Student: The target is an ABM domain-containing protein. Where does this 63-residue minibinder sit on it?

Target sequence: MTITVNILYQGEGEKAHLFADEMVSSGLVYKIRQQSGNLRYEYFVPLDNQQAILLIDEWENQEAIDIHHKSPMMTKIAELREKYQLRLKVTRYQQID

Starting binder: RERPIQEMDTEPVAAADRLLIAQERIEEEAERKRGGRLTRREEAALERYSAMLDIIYAKNGIT

Here is the predicted structure of the unmutated complex.
């Protein structure tokens, strides 16, 4: 059963968007998508909250997430989140079929 | 009960991120000053932060 995670990023002004831009331009999103068991890692702009950025990422199972948690990508993501002074709301979903 | 890096922030992601950054700062300092050798205090801090991270990750799906 796959696991989907939503992270809503919020910051002052354009900071959430600048964070997402740097996640892409640094090649970090590409590297995360190459991680074993990653099925999706994609950013969206909510229509009724356009200063925010929504991440939708999907993983084959918890083991794939556990590997991601131990990867150096986690530290690099943490550094970018701090740089842009973002707040996060994390929601986890599991496939029910 | 209070932890050295524990946040008043309601987001466990922020707590985990700060632990990761704190570990990197310790490792960077050791690299700069001692060629990567850790002091006893630095080793203990890295171990504490790893244990705290394991707890946060077990309770949350941070990505």
């Amino acid at each position: 059963m796959t696991i989907t995670v939503n992270i809503l990023y919020q910051g002052e002004g354009e900071k959430a968007h600048l964070f997402a831009d740097e996640m892409v331009s640094s090649g970090l999103v590409y590297k995360i998508r190459q991680q074993s068991g990653n099925l999706r890692y994609e950013y969206f702009v909510p229509l009724d909250n356009q200063q925010a950025i929504l991440l939708i990422d999907e993983w084959e199972n918890q083991e794939a997430i556990d590997i991601h948690h131990k990867s150096p990508m986690m530290t690099k993501i943490a550094e970018l989140r701090e740089k842009y002074q973002l707040r996060l709301k994390v929601t986890r979903y599991q496939q029910i079929d | 009960r209070e932890r050295p890096i524990q946040e008043m922030d309601t987001e466990p992601v922020a707590a985990a991120d700060r632990l990761l950054i704190a570990q990197e700062r310790i490792e960077e300092e050791a690299e700069r000053k001692r060629g990567g050798r850790l002091t006893r205090r630095e080793e203990a801090a890295l171990e504490r932060y790893s244990a705290m991270l394991d707890i946060i990750y077990a309770k949350n799906g941070i990505t």

Tutor: On a face where the target's helices meet its sheet. All structures and binding outcomes here are computed, not measured. On the binder's first helix, V13 touches target L88, L20 rests against target M74, T75 and A78, and D17 pairs with target R81. On its second helix, D54 pairs with target K70.

Student: Each round is compared with the best design so far, the reference, beginning with this one. Would I regret ordering Y57F with T63S?

Tutor: Not really; predicted binding is about the same. Binder Y57, on the second helix, touches target H69 and M74, while phenylalanine keeps only H69. The binder's terminal T63 hydrogen-bonds to target Y41, D57 and H68, while serine finds no lasting partner. Binder V13 also leaves target L88, but binder Q6 and E7 engage target R92 and K89, perhaps compensating. Neither edit is kept.

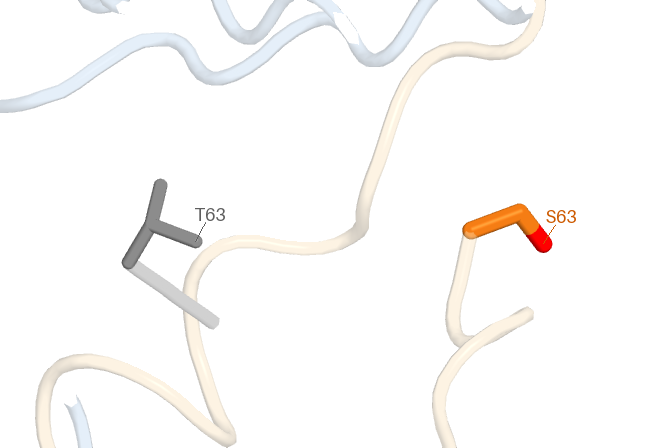
T63S, with the old binder overlaid on the new pose, the old side chain gray and the new orange; target residues, blue in other close-ups, are too distant to appear. The close-ups each come from a single predicted structure, whose polar contacts are dashed; only those that persist from model to model count as bonds in the text.

Student: Consider Y57V. Does it raise, lower or preserve binding?

Tutor: Lowers it, by prediction. Valine is much shorter than tyrosine and less comfortable in a helix, so it may support the region facing target H69 and M74 poorly. That is a guess, because the variant cannot be placed reliably on the target.

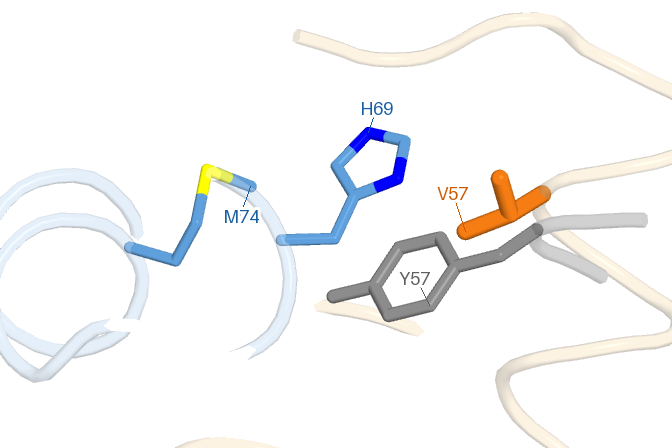
Binder edit Y57V beside target H69 and M74.

Student: If the reference acquires T63D, which way does binding move?

Tutor: Downward, the prediction says. Besides hydrogen-bonding, binder T63 nestles against target V5, D57, W59 and H68. Aspartate would bring a negative charge near target D57, which the neutral serine avoids. With the new pose uncertain, repulsion is only a possible explanation. The start remains the reference.

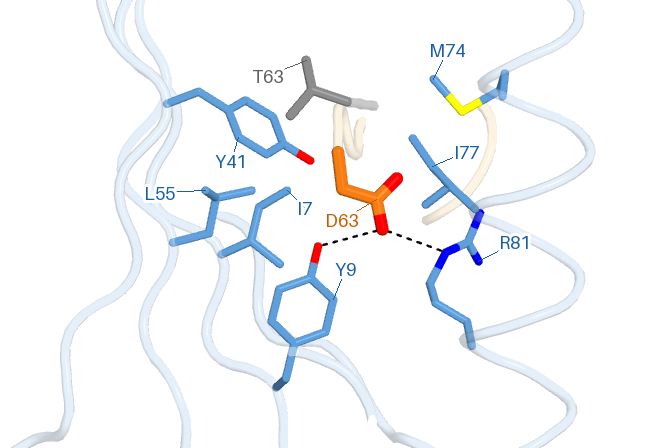
T63D with target residues including Y9, Y41, M74 and R81.

Student: True or false: E2Y costs the binder some binding.

Tutor: False; it gains predicted binding. Binder E2, in the N-terminal strand, has no stable partner, whereas tyrosine lies against target Y93, Q94 and Q95. Its neighbours join in: binder R1 touches target I96, binder R3 hydrogen-bonds to target Q94, and binder P4 meets target Y93. The broad ring plausibly anchors this segment along the target's last strand. E2Y enters the reference.

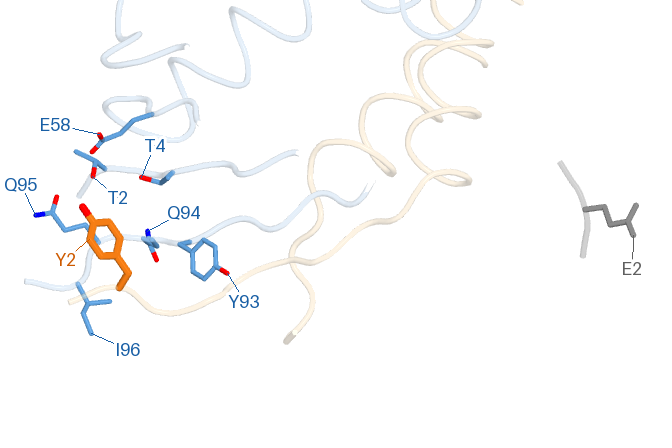
E2Y near target Y93, Q94 and Q95, with the old binder overlaid on the new pose.

Student: What would you expect from I5V?

Tutor: Expect roughly unchanged binding. The shorter side chain loses contact with target Y93 and Q94, and binder R3 loses a hydrogen bond to target Q94. Packing and backbone pairing with target R92 survive, suggesting that isoleucine's extra reach adds little at this strand position. The edit is set aside.

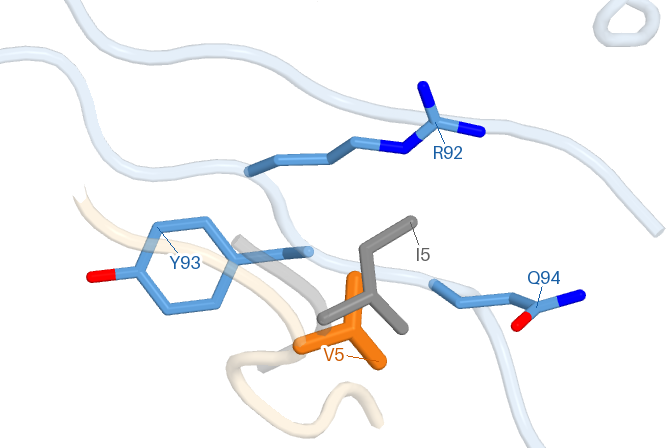
I5V alongside target R92, Y93 and Q94.

Student: Judge the Y2F variant: does binding drop?

Tutor: No, it holds steady in the prediction. Phenylalanine covers the same target Y93, Q94 and Q95 and adds target T4, though binder R3 again loses a hydrogen bond to target Q94. The ring seems to matter more than the hydroxyl. The reference keeps tyrosine.

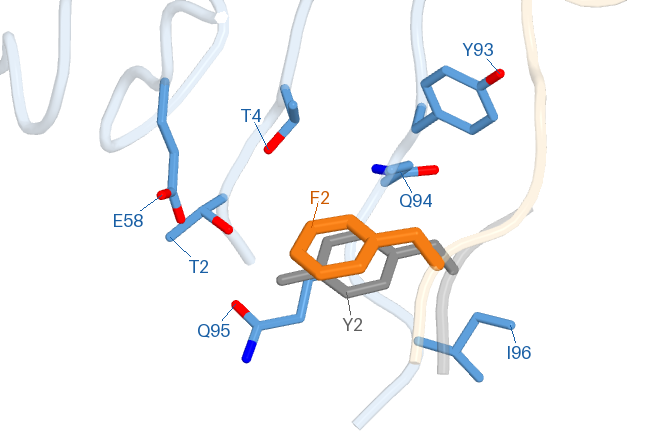
Y2F with target T4, Y93, Q94 and Q95 among its neighbours.

Student: Is R18E something I'd regret ordering?

Tutor: Not really; computed binding is about level. Binder R18, on the first helix, forms a salt bridge with target E82, and glutamate has no consistent contact. That bridge appears dispensable, as charge pairs exposed to water often are. The reference stays as it is.

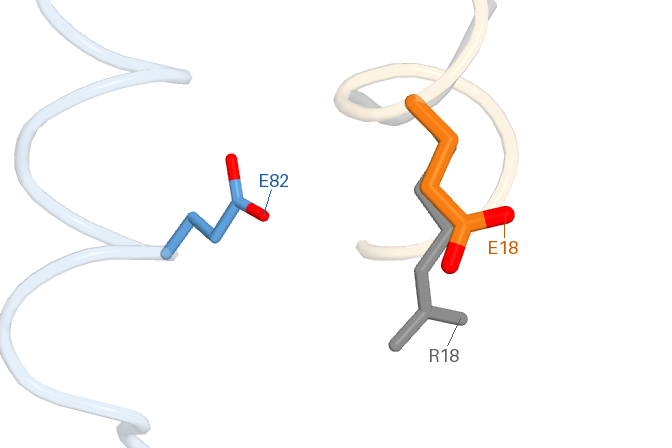
R18E and target E82.

Student: Consider R1M. Is binding raised, lowered or preserved?

Tutor: Preserved, as modelled. At the binder's tip, methionine touches target I96 and makes backbone hydrogen bonds to target I96 and D97, just as arginine does. Such bonds need no particular side chain, which may explain the tolerance. Binder R3 loses a hydrogen bond to target Q94, again without evident cost. R1 stays.

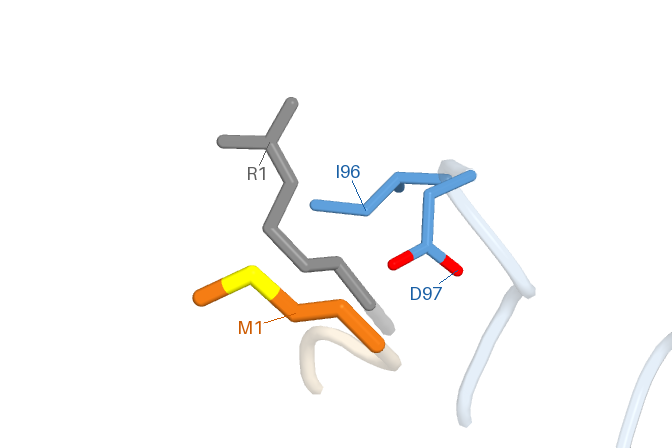
R1M next to target I96 and D97.

Student: Suppose the reference acquires I5T and E24K. Where does binding go?

Tutor: Upward, by prediction, and both are carried forward. Binder E24, on the first helix, sits near the like-charged target E79. Lysine turns that into a salt bridge while still touching target T75. Binder T5 gives up isoleucine's packing, but keeps the pairing with target R92 and adds a hydrogen bond to its backbone. Binder R3 loses a bond to target Q94, and binder Y57 leaves target M74. Relieving repulsion is an appealing explanation, but neither edit is tested alone.

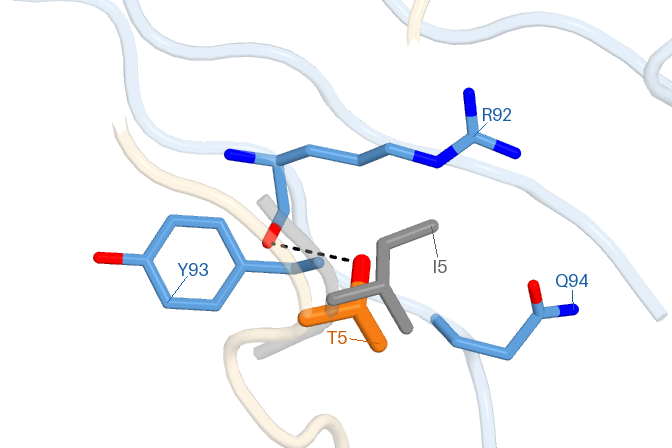
I5T beside target R92, Y93 and Q94.

Student: True or false: R1I with L20Q costs some binding.

Tutor: True, predicted binding is lost. Binder I1 keeps its hold on target I96 but lacks arginine's salt bridge and backbone bond to target D97. On the first helix, glutamine trades leucine's packing against target M74, T75 and A78 for hydrogen bonds to target H69 and T75. Burying a polar amide may cost more than those bonds repay, though either edit could be responsible. New contacts from binder Y2 to target T2 and T4 do not rescue the pair.

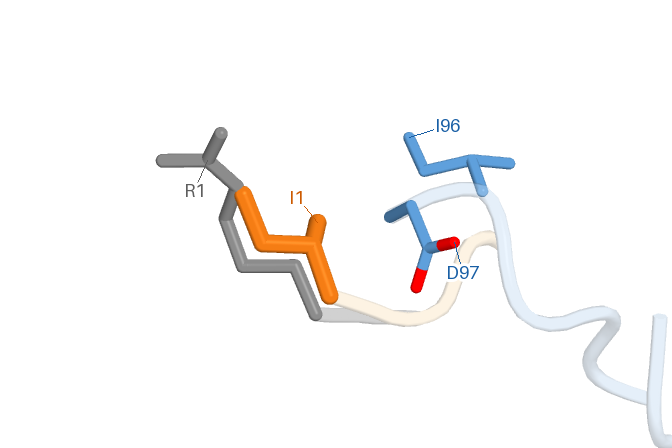
R1I with target I96 and D97.

Student: What would you expect if Q6G were applied?

Tutor: Expect much stronger binding; this becomes the reference. Glycine gives up glutamine's packing against target R92 but retains the backbone pairing. Next along the strand, binder E7 gains packing and a salt bridge with target K89, while binder Y57 leaves target H69. Glycine's flexibility, or simply its smallness, may let the strand settle more favorably.

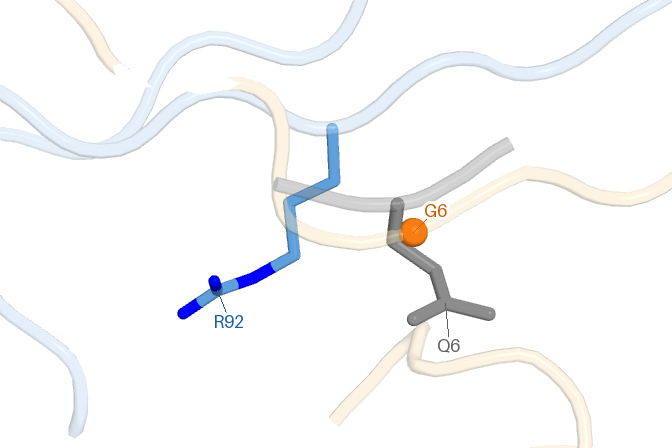
Q6G opposite target R92.

Student: Judge T10Q with D17W: does binding drop?

Tutor: Yes, it drops steeply in the prediction. Both sit on the first helix. Binder T10 touches target R87 and hydrogen-bonds to the backbone of target L88 through both its backbone and its side chain. Binder D17 touches target A78 and pairs with target R81. Glutamine may be too long for the first role, and tryptophan is bulky and uncharged for the second. No trustworthy pose emerges, and the blame cannot be divided.

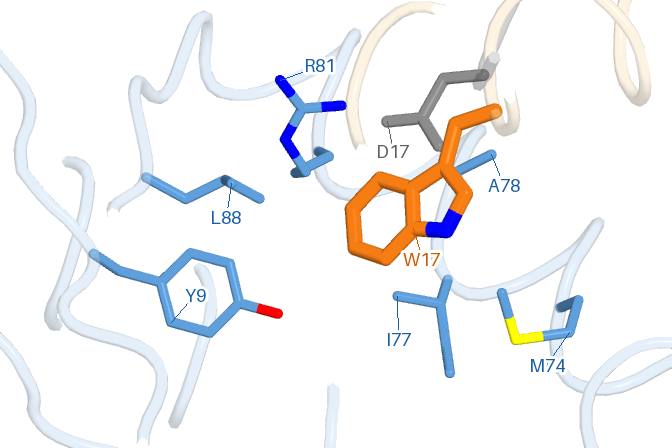
D17W among target residues including M74, A78, R81 and L88.

Student: Would I regret ordering T10F with G61D?

Tutor: Probably; predicted binding gets far worse. Binder F10 keeps the contact with target R87 and the backbone pairing with target L88, but has no hydroxyl for the additional bond. In the binder's tail, G61 grazes target R92, while aspartate holds nothing steadily. Binder T63 also loses a bond to target Q62, although binder Y2 and Y57 gain contacts. Both pairs that replace T10 fare badly, which points toward threonine without isolating it.

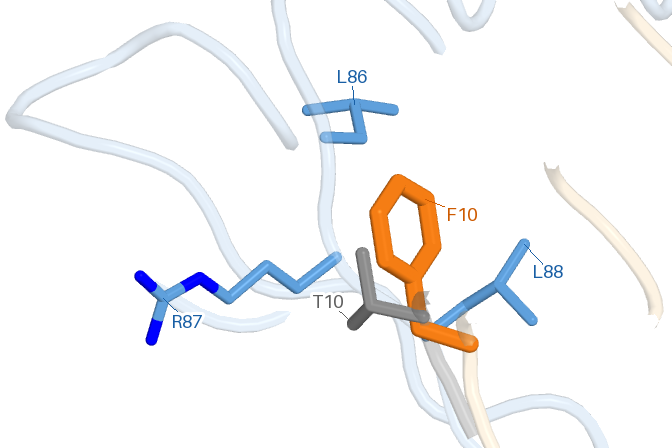
T10F near target L86, R87 and L88.

Student: Consider G6I with D54E. Do they raise, lower or preserve binding?

Tutor: They lower computed binding greatly. Isoleucine keeps the backbone pairing and restores packing against target R92, yet binder T5 loses a hydrogen bond to that arginine and binder E7 no longer lies against target K89. On the second helix, glutamate loses aspartate's salt bridge to target K70 despite having the same charge. The result fits a preference for glycine at binder position 6, but D54E may contribute.

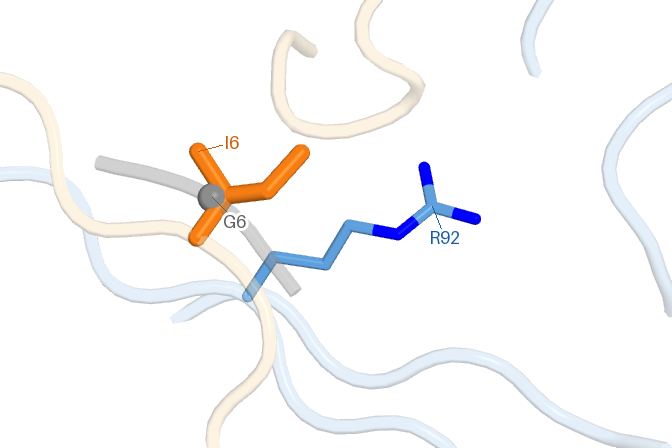
G6I facing target R92.

Student: If the reference acquires I21V, which direction does binding take?

Tutor: Downward, as modelled. Binder I21, on the first helix, rests against target A78 and E79, whereas valine only brushes them and target T75. Binder R3 gains contact with target I96, but the missing carbon seems to matter more, probably because it fills space between the helices. I21 stays.

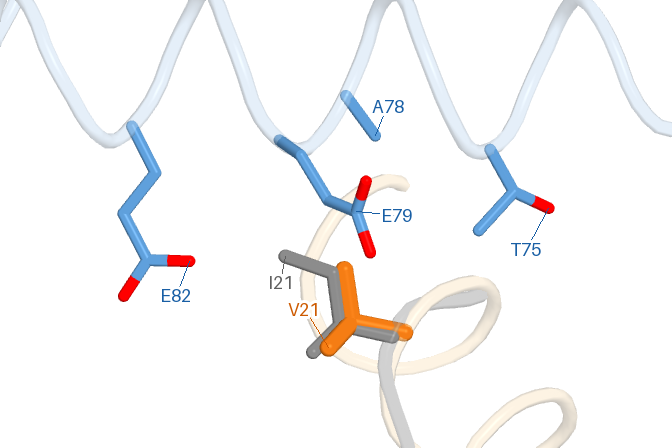
I21V with target T75, A78, E79 and E82.

Student: True or false: P4W costs the binder some binding.

Tutor: True, and the predicted loss is large. Both residues touch target Y93 from the binder's strand, and binder I62 even gains contact with target R92, so the contacts do not explain it. Proline's restricted backbone may help hold the segment in shape.

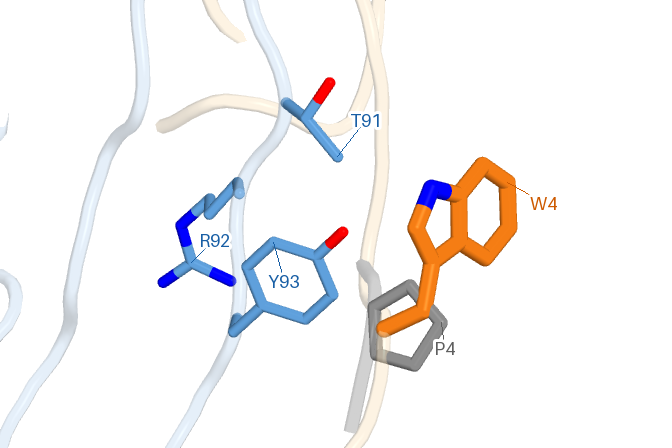
P4W beside target T91, R92 and Y93.

Student: What would you expect from R3L with E7A?

Tutor: Expect weaker binding. Binder L3 keeps arginine's backbone pairing with target Q94. Further along the strand, alanine loses glutamate's packing and salt bridge with target K89 and merely skims target V90 and T91. Binder Y57 and I62 pick up target H69, while binder T63 releases target Q62. The lost bridge is a plausible cause, though the edits are not separated. Neither is kept.

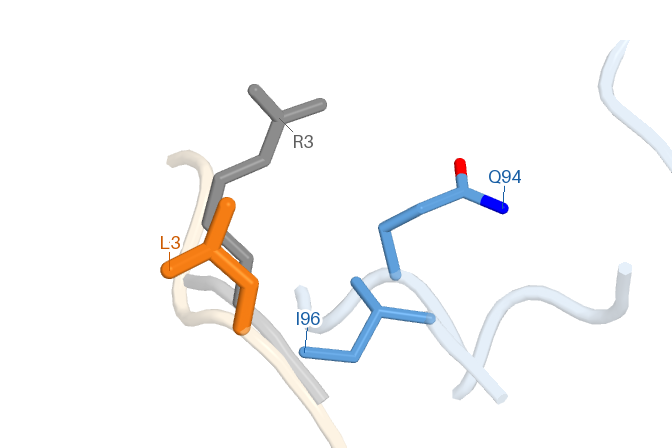
R3L near target Q94 and I96.

Student: Which design ranks best overall?

Tutor: The one carrying E2Y, I5T, Q6G and E24K. Its predicted binding is far better than the start's, and its interface is modelled with confidence.

Final binder: RYRPTGEMDTEPVAAADRLLIAQKRIEEEAERKRGGRLTRREEAALERYSAMLDIIYAKNGIT

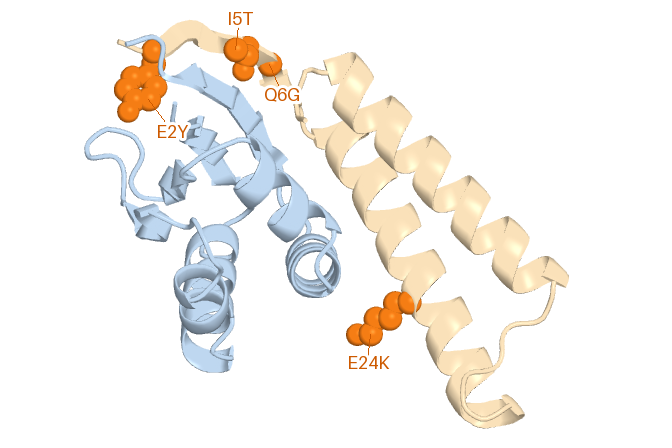
The whole final complex, with the target pale blue, the binder pale orange and side chains that differ from the start as orange spheres.

Student: So what does this target want from a binder?

Tutor: The predictions favor an N-terminal segment that pairs, backbone to backbone, with target L88, V90, R92, Q94 and I96. Along it, single edits support an aromatic ring at binder position 2, proline at 4 and glycine at 6. Paired edits suggest, less firmly, glutamate at 7 for target K89 and threonine at 10 for target L88. Binder positions 1 and 5 tolerate some variation.

Against the target's helices, they favor isoleucine at binder position 21, while the charge at 18 matters little. Paired edits also point to a hydrophobic residue at 20 and to complementary charges: binder D17, K24 and D54 facing target R81, E79 and K70, respectively.

They argue against tryptophan at binder position 4, bulk at 6, valine at 21 or 57, and aspartate at 63, and more tentatively against large side chains at 10 or an acid facing target E79.